Student: The target is a DUF4406 domain-containing protein from Candidatus Thorarchaeota. Both chains are numbered sequentially.
Target: MKSMKIYVAGPYSGSTLEEIQENVRRAMEAGLKIWKKGHFPYIPHLTHWPDMLARELEIEMDWEDYMNWHAPWVDHCDALFLLAESKGALLEYNRVKKDGKLVFHTLEEIPSVERALTWAQDCISDDI
Starting nanobody: EVQLVESGGGLVQAGGSLRLSCVASGITISGDQMAWYRQPPGNERDWVATIKGSILLYADSVKGRFTVSRDNAKNTLYLQMNSLEPEDTATYYCWDNTKRIWGQGTLVTVSS

Modelled complex:
């Protein structure tokens, strides 16, 4: 089985910074576990840090900006892991489902695979 | 009106085989991401196998022993279970992940 690009969908927003950062931590943990299974995670929650900088620089960013930011990357992924439900996560989930892609609800559903070759491995190995 | 109905469960000795069926009515499962789950007595539901098109995924505990398949003409999902172990004792559920529909379950008991 071939390695997949897997979008990590889950809640981001919270009432406090601590709540937001806990949501980001959970998404990163899921992404690391997907990586250890031989796949390529996309973790949209990592825009937490660009968002912090946008506030510092007084660049206006809203929820729709981030949903639009992630949309092409949702489409680029082979599958979606639904970490937990939220308005944004369900929109992404429904899009991936409509596109006929795999959706995972638990990490144990995701098979472990040997990672597919990357351009970095090709360059290092000189076997191209 | 819309339902998934599992059958084929029963009592079997360790090392034996069973074939579970999940018949869909009121919906068509062709093309859907379908799965089998199982709930051992006193435990939570565990994922067993997934099928979508030609993609087949298996839990580590059942790889090489269980085979998921689909017959689109009969609108039926199958789970062939070979080399059964007492640890396979559970209620087995059919799940349509695309439409988010559970079946009613069929009990499999594996005796030593």
């Amino acid at each position: 089985m071939k390695s997949m690009k897997i979008y990590v969908a889950g809640p981001y927003s919270g009432s406090t910074l601590e709540e937001i950062q806990e949501n980001v931590r959970r998404a990163m943990e899921a992404g690391l576990k997907i990586w250890k299974k031989g796949h390529f995670p996309y973790i949209p929650h990592l825009t937490h840090w660009p968002d912090m900088l946008a506030r510092e620089l007084e660049i206006e960013m809203d929820w729709e900006d981030y949903m639009n930011w992630h949309a092409p990357w949702v489409d680029h992924c082979d599958a979606l892991f639904l970490l937990a439900e939220s308005k944004g996560a369900l929109l992404e989930y429904n899009r991936v489902k409509k596109d006929g892609k795999l959706v995972f609800h638990t990490l144990e559903e995701i098979p472990s695979v040997e990672r597919a070759l990357t351009w970095a491995q090709d360059c290092i190995s000189d076997d191209i | 009106e819309v339902q998934l109905v599992e059958s084929g469960g029963g009592l079997v000795q360790a090392g034996g085989s069973l074939r579970l069926s999940c018949v869909a009515s009121g919906i068509t499962i062709s093309g859907d991401q379908m799965a089998w789950y199982r709930q051992p007595p006193g435990n939570e539901r565990d994922w067993v196998a997934t099928i979508k098109g030609s993609i087949l995924l298996y839990a580590d505990s059942v790889k090489g022993r269980f085979t998921v398949s689909r017959d689109n003409a009969k609108n039926t999902l199958y789970l062939q279970m070979n080399s059964l172990e007492p640890e396979d004792t559970a209620t087995y559920y059919c799940w349509d992940n695309t439409k988010r529909i559970w079946g009613q379950g069929t009990l499999v008991t594996v005796s030593s």
Every structure here is modelled, and every effect on binding we discuss comes from a computed interface score, not from an experiment. The first variant makes two edits: lysine 52 to glutamine in CDR2 and threonine 98 to glutamine in CDR3. How does it fare?

Tutor: It is inferior to the starting design by the score, so the start remains the working design. There, the binder's Lys52 side chain hydrogen-bonds to the backbone of the target's Gly100 and lies along Gly100, Lys101 and Leu102. Thr98 rests against the target's Lys97, with its backbone hydrogen-bonded there. The model places neither glutamine reliably, so the contacts can't say which edit matters more.

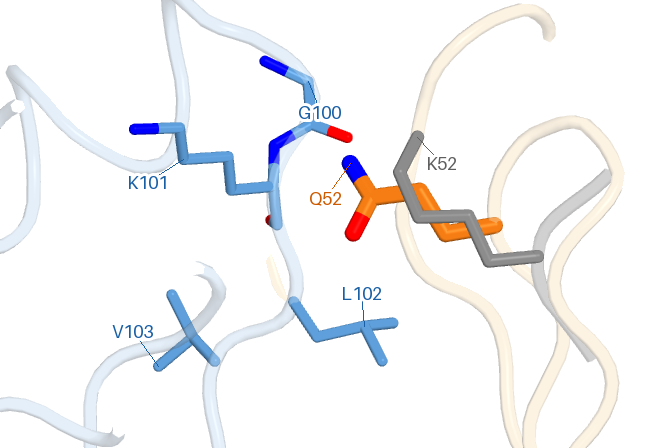
Close-up of lysine 52 to glutamine, with the old side chain gray, the new one orange, and target residues Gly100, Lys101, Leu102 and Val103 blue. Throughout, dashed lines are the polar contacts of just the one model drawn; some don't hold up in repeat predictions, and the text doesn't count them.

Student: Next, alanine 59 to isoleucine, at the end of CDR2, together with asparagine 97 to glutamate in CDR3.

Tutor: This variant is predicted to boost binding by a large margin, and both edits enter the working design. Ala59 had no lasting contact, and Ile59 only grazes the target's Glu108. Asn97 hydrogen-bonded to Val103's backbone and to His105. Glu97 instead hydrogen-bonds to Tyr93 and His105 and lies against His105. A negative charge probably suits this patch, which has Lys97 close by, but the pair was scored together, so neither edit can claim the gain.

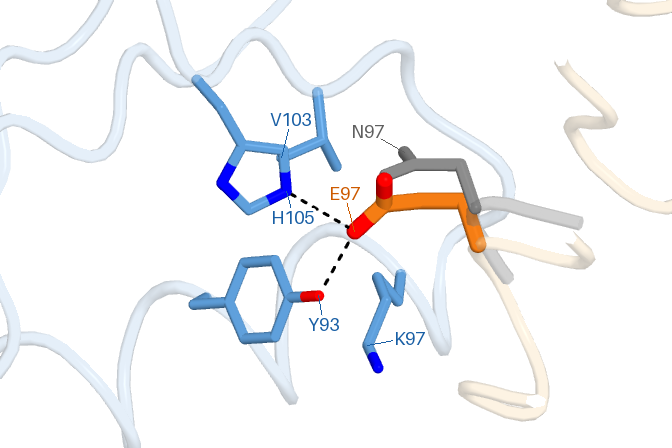
Close-up of asparagine 97 to glutamate, with target residues Tyr93, Lys97, Val103 and His105.

Student: What about leucine 57 to phenylalanine? That CDR2 side chain sits among the target's Met1, Phe104 and Pro111.

Tutor: By the score, it is inferior to the working design, and Leu57 stays. Phe57 keeps all three neighbors and adds Leu102, so the contact list doesn't explain the drop. The larger ring may fit less comfortably in the space leucine fills, but that is only an inference.

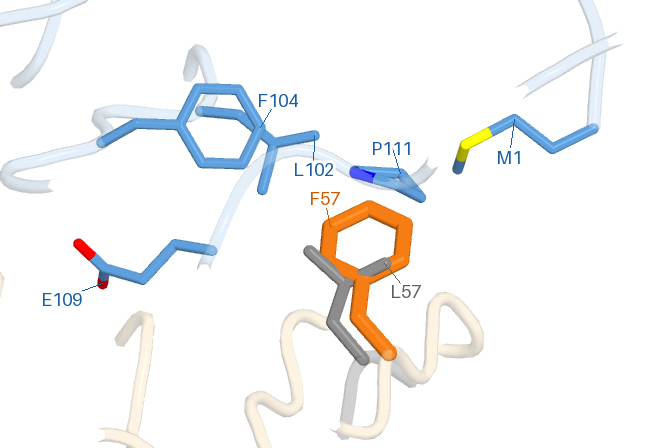
Close-up of leucine 57 to phenylalanine, with target residues Met1, Leu102, Phe104, Glu109 and Pro111.

Student: Now two edits to aspartate: serine 54 in CDR2 and threonine 98 in CDR3.

Tutor: The variant is superior by the score, a plain gain, and both aspartates are carried forward. Residue 54 has no lasting target contact before or after. Thr98's backbone hydrogen bond to the target's Lys97 goes, leaving Asp98 only lightly in touch with that lysine. Opposite charges near each other could help, though the result belongs to the pair.

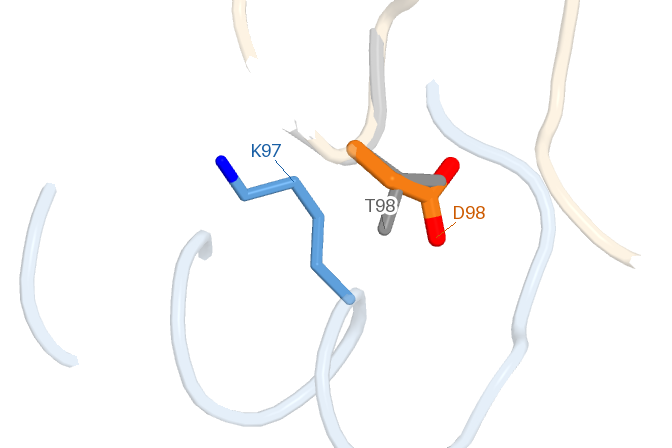
Close-up of threonine 98 to aspartate, with target residue Lys97.

Student: Suppose CDR2's glycine 53 goes to arginine while glutamate 97 goes back to asparagine.

Tutor: That is predicted to diminish binding severely, so the working design keeps Gly53 and Glu97. Arg53 does lie against the target's Gly100, but Asn97 swaps the hydrogen bonds to Tyr93 and His105 for one to Val103's backbone. The whole pose also shifts, exchanging some framework and CDR2 contacts for others. Losing the negative charge at 97 is a plausible part of the cost, but arginine 53 came with it.

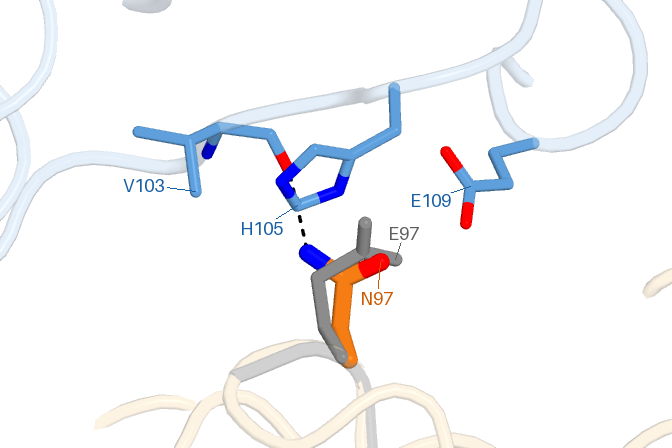
Close-up of glutamate 97 to asparagine, the old binder laid onto the new pose, with target residues Val103, His105 and Glu109.

Student: The next variant brings in two lysines, leucine 57 to lysine and arginine 100 to lysine, the second in CDR3.

Tutor: It is far inferior by the score, and neither edit is kept. Leu57 sits in its greasy pocket of Met1, Phe104 and Pro111. Arg100 forms a salt bridge with the target's Glu85 and hydrogen-bonds to Tyr93, though it also lies near the like-charged Lys97. Neither new lysine gets a dependable position. A charged group is an unlikely match for the oily surroundings of residue 57, but the two effects can't be separated.

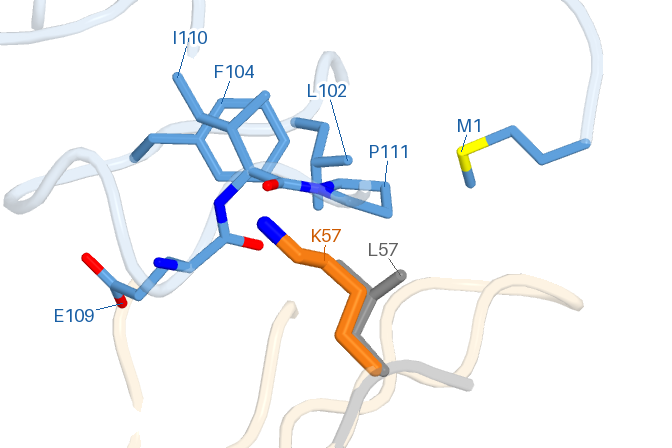
Close-up of leucine 57 to lysine, the variant laid onto the earlier design's pose, with target residues Met1, Leu102, Phe104, Glu109, Ile110 and Pro111.

Student: And threonine 50 to phenylalanine, at the start of CDR2?

Tutor: Predicted binding diminishes sharply, so Thr50 stays. The threonine makes only slight contact with the target's Leu102, yet phenylalanine can't be placed with confidence. The likeliest reason is size: there may be little room for a large ring here.

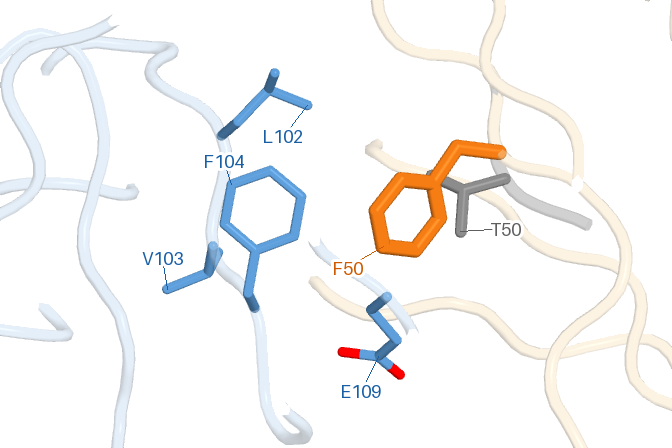
Close-up of threonine 50 to phenylalanine, with target residues Leu102, Val103, Phe104 and Glu109.

Student: Here is a pair of greasy replacements: leucine 57 to isoleucine and aspartate 98 to leucine.

Tutor: The pair is inferior by the score, and the working design is unchanged. Ile57 touches the same Met1, Phe104 and Pro111 as leucine did. Leu98 makes fuller contact with the target's Lys97 than Asp98 does, but it gives up the negative charge facing that lysine. That exchange may be what hurts, though the isoleucine could also contribute.

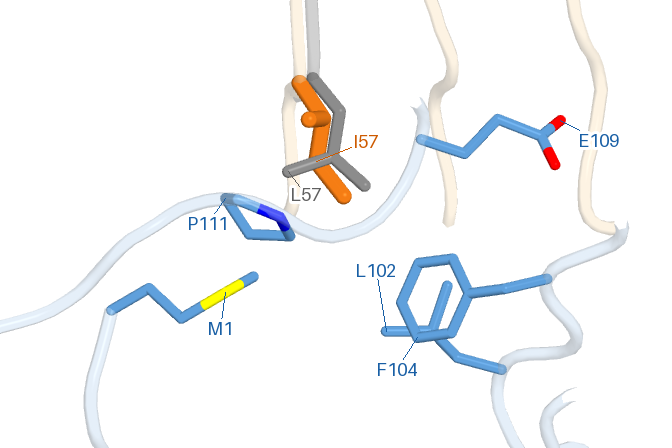
Close-up of leucine 57 to isoleucine, with target residues Met1, Leu102, Phe104, Glu109 and Pro111.

Student: Threonine 50 to tryptophan, combined with a charge reversal, glutamate 97 to lysine?

Tutor: This one is predicted to diminish binding heavily, and both edits are dropped. Trp50 lies against the target's Glu109. The binder's new Lys97 hydrogen-bonds to His105, touches Val103 and forms a salt bridge with Glu109, but the hydrogen bond to Tyr93 is gone. The pose moves, and Lys52 loses its hydrogen bond to Gly100's backbone. A new salt bridge evidently doesn't make up for the rest in the model, whichever edit costs more.

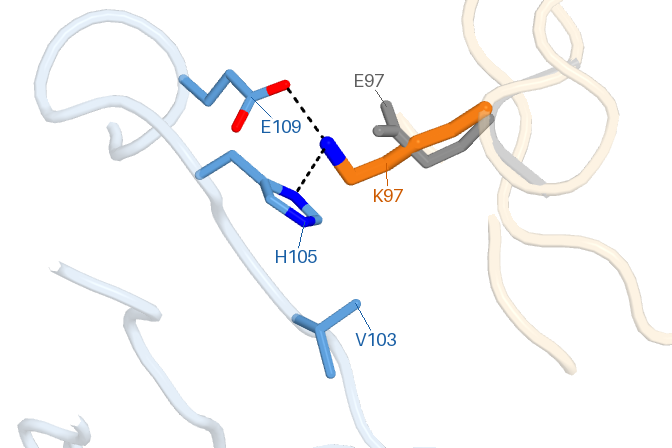
Close-up of glutamate 97 to lysine, the old binder laid onto the new pose, with target residues Val103, His105 and Glu109.

Student: Back to CDR2, with a single edit: lysine 52 to tyrosine.

Tutor: By the score it is far inferior, and Lys52 remains. Tyr52 still lies against the target's Gly100 and Leu102, but the hydrogen bond to Gly100's backbone disappears. Since this edit stands alone, the loss belongs to position 52, and the missing hydrogen bond is the likely reason.

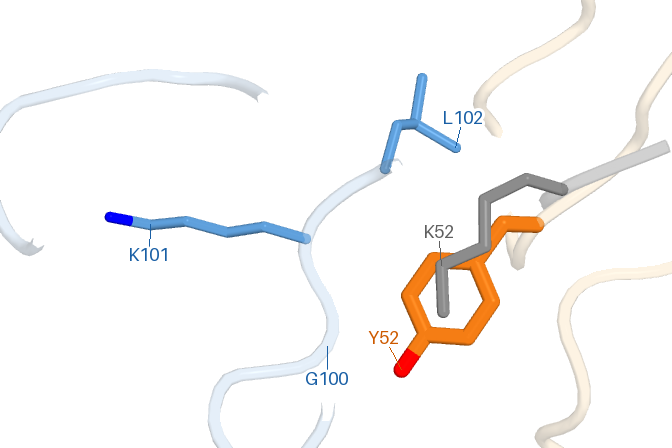
Close-up of lysine 52 to tyrosine, with target residues Gly100, Lys101 and Leu102.

Student: Two larger aromatics now: leucine 57 to tryptophan and isoleucine 59 to phenylalanine.

Tutor: Predicted binding falls a long way, and neither is adopted. Trp57 keeps leucine's neighbors, adds Leu102 and hydrogen-bonds to Glu109's backbone, while Phe59 rests on Glu108 as Ile59 does. Elsewhere, Gln33 leaves Leu102, Ile55 leaves Met1, and Lys52 loses its hydrogen bond to Gly100. The added bulk may be disturbing these neighbors, but the model doesn't show which ring is responsible.

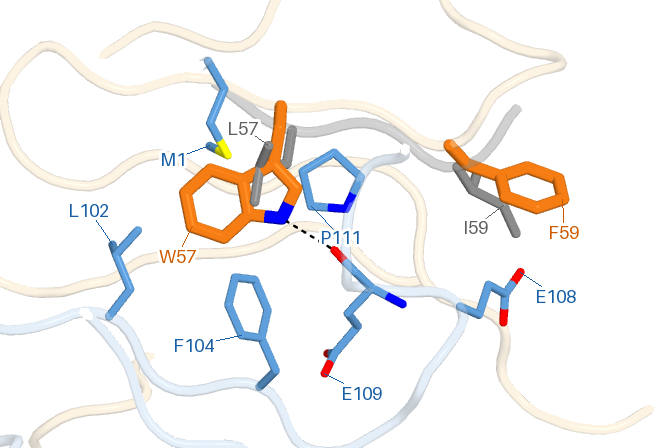
Close-up of leucine 57 to tryptophan and isoleucine 59 to phenylalanine, with target residues Met1, Leu102, Phe104, Glu108, Glu109 and Pro111.

Student: Then aspartate 98 to proline, alone in CDR3.

Tutor: It is far inferior by the score, so Asp98 stays. Aspartate has only a light contact with the target's Lys97, and proline has no trustworthy placement at all. Proline removes the negative charge and stiffens the loop, and either could be to blame.

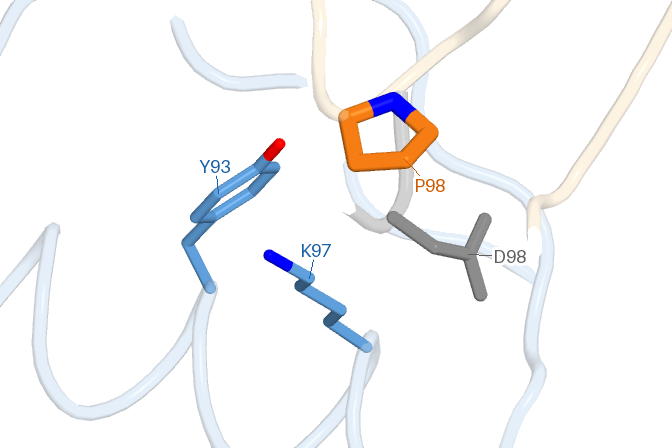
Close-up of aspartate 98 to proline, with target residues Tyr93 and Lys97.

Student: Try isoleucine 59 to alanine with glutamate 97 to asparagine, which restores both original residues.

Tutor: The variant is predicted to diminish binding greatly, and the working design keeps Ile59 and Glu97. Ala59 loses the contact with the target's Glu108. Asn97 keeps a hydrogen bond to His105 but not the one to Tyr93. Lost charge at 97 is again a reasonable suspect, though the pair still hides each residue's share.

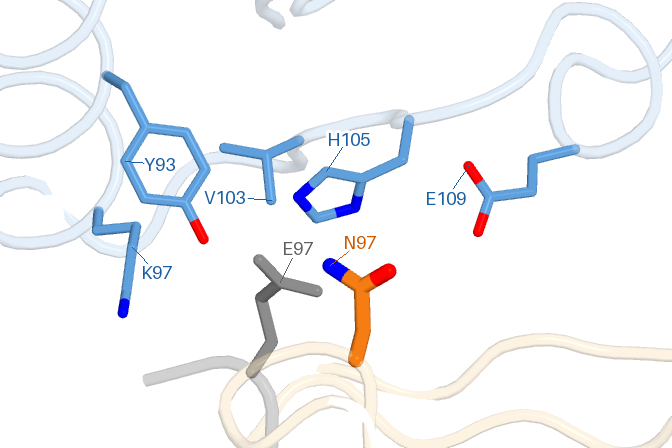
Close-up of glutamate 97 to asparagine, with target residues Tyr93, Lys97, Val103, His105 and Glu109.

Student: Isoleucine 55 to arginine in CDR2, with aspartate 98 to glutamate?

Tutor: That pair is inferior by the score and is not carried forward. Ile55 lies against the target's Met1, whereas Arg55 turns to Leu102. Glu98 touches Lys97 as lightly as Asp98 does. Glu97 gains contacts, but Lys52 loses its hydrogen bond to Gly100's backbone. Swapping a greasy side chain for a charged one beside Met1 is a plausible cost.

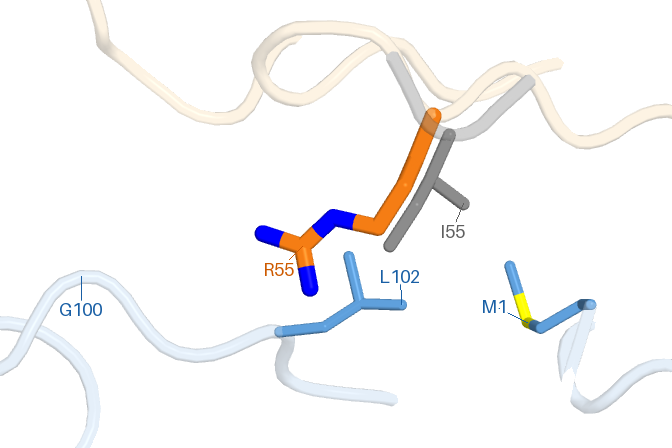
Close-up of isoleucine 55 to arginine, with target residues Met1, Gly100 and Leu102.

Student: Arginine 100 to leucine would remove the salt bridge to Glu85. What happens?

Tutor: The edit is predicted to boost binding, a plain improvement, so Leu100 joins the working design. The salt bridge and the hydrogen bond to Tyr93 are both gone, and leucine touches Tyr93 and Lys97 only lightly. Yet arginine's positive charge had been close to the target's Lys97, and removing that repulsion may outweigh the losses. Glu97 also gains a backbone hydrogen bond to Lys97.

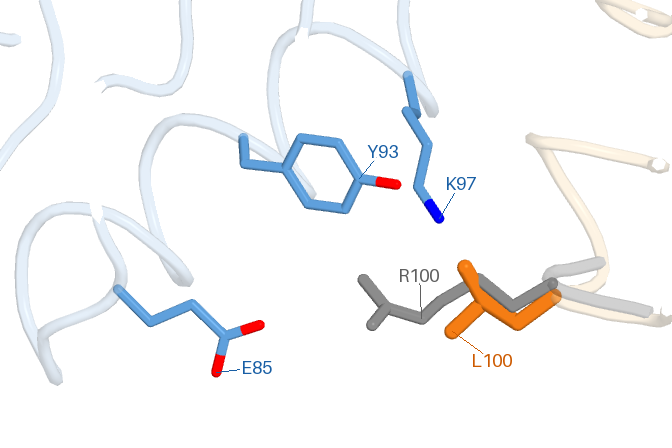
Close-up of arginine 100 to leucine, with target residues Glu85, Tyr93 and Lys97.

Student: Now glutamate 97 to histidine, on its own.

Tutor: It is far inferior by the score, and Glu97 stays. His97 still touches Val103 and His105 and hydrogen-bonds to Glu109, but it loses the hydrogen bonds to Tyr93, His105 and Lys97. With no other edit involved, the result points to glutamate itself, probably for its negative charge.

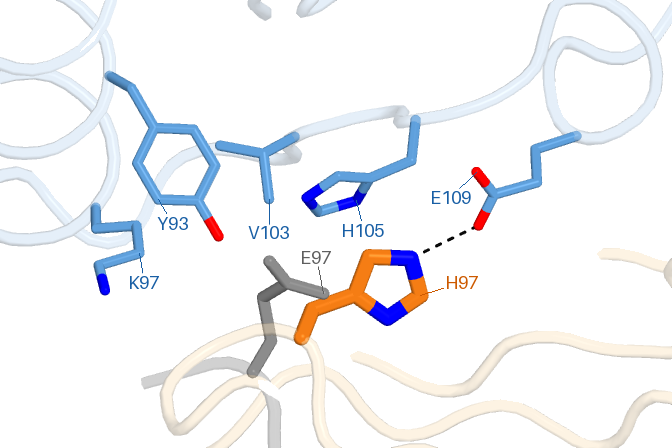
Close-up of glutamate 97 to histidine, with target residues Tyr93, Lys97, Val103, His105 and Glu109.

Student: The same histidine at 97, joined by isoleucine 55 to phenylalanine?

Tutor: Predicted binding again drops steeply, and the working design stands. Neither new side chain is placed with confidence. Histidine 97 does similar harm alone, so this variant says little about phenylalanine 55.

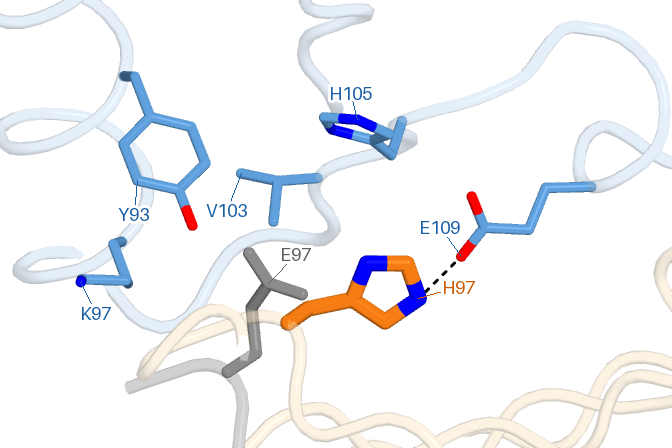
Close-up of glutamate 97 to histidine in the variant that also carries isoleucine 55 to phenylalanine, with target residues Tyr93, Lys97, Val103, His105 and Glu109.

Student: How about isoleucine 59 to asparagine?

Tutor: By the score it is level with the working design, which keeps Ile59. Isoleucine lies against the target's Glu108, and asparagine hydrogen-bonds to it instead. The polar contact seems to be a fair exchange for the greasy one.

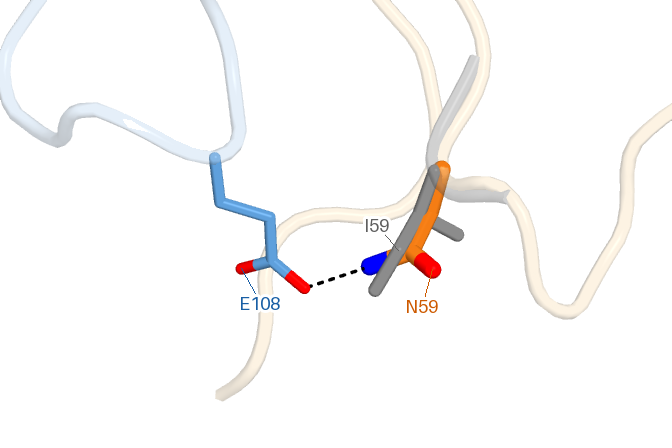
Close-up of isoleucine 59 to asparagine, with target residue Glu108.

Student: And lysine 52 to threonine with aspartate 98 to tryptophan?

Tutor: The pair is far inferior by the score, so both original residues stay. Thr52 has only a faint contact with Leu102 and no hydrogen bond to Gly100. Trp98 spreads over the target's Lys97, Gly100, Lys101 and Val103, and its backbone hydrogen-bonds to Lys97. All that new contact doesn't rescue the score, perhaps because Lys52's anchoring is lost.

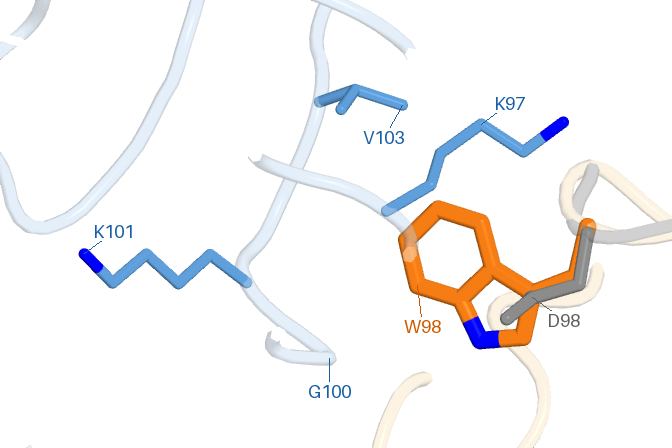
Close-up of aspartate 98 to tryptophan, with target residues Lys97, Gly100, Lys101 and Val103.

Student: Which design finishes best overall?

Tutor: The working design after arginine 100 to leucine. It carries Asp54, Ile59, Glu97, Asp98 and Leu100, and is far superior to the start by the score.
Final nanobody: EVQLVESGGGLVQAGGSLRLSCVASGITISGDQMAWYRQPPGNERDWVATIKGDILLYIDSVKGRFTVSRDNAKNTLYLQMNSLEPEDTATYYCWDEDKLIWGQGTLVTVSS

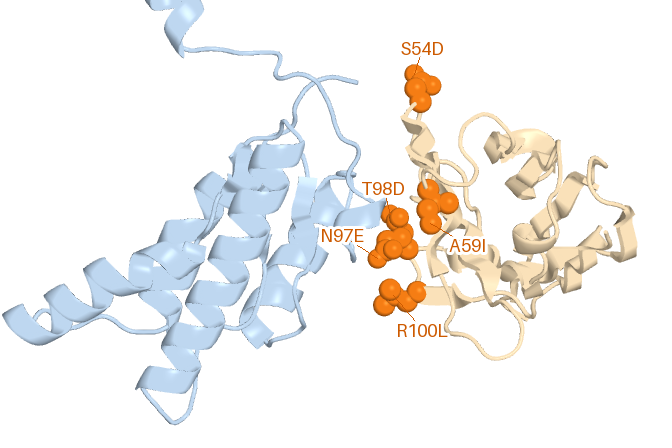
The whole final complex, target pale blue and binder pale orange, with the side chains that differ from the start shown as orange spheres.

Student: So what does this target want from a binder?

Tutor: The predictions favor a glutamate at 97, reaching Tyr93 and His105 near the target's Lys97. Histidine fails there alone, and asparagine and lysine fail in pairs. They favor lysine at 52, hydrogen-bonded to Gly100's backbone; tyrosine alone is much worse, and glutamine and threonine score poorly in pairs. Position 57 wants leucine against Met1, Phe104 and Pro111. Phenylalanine is worse alone, and the pairs with isoleucine, tryptophan or lysine also lose.

Around these, small Thr50 is safer than a large aromatic, and Ile55 suits Met1, though its replacements were tested only in pairs. Position 59 accepts isoleucine or asparagine beside Glu108. Near Lys97, aspartate at 98 looks favorable, with proline clearly poor, and leucine at 100 beats arginine. Above all, avoid adding positive charge near Lys97, and don't trust extra contacts alone: several variants gain them and still score worse.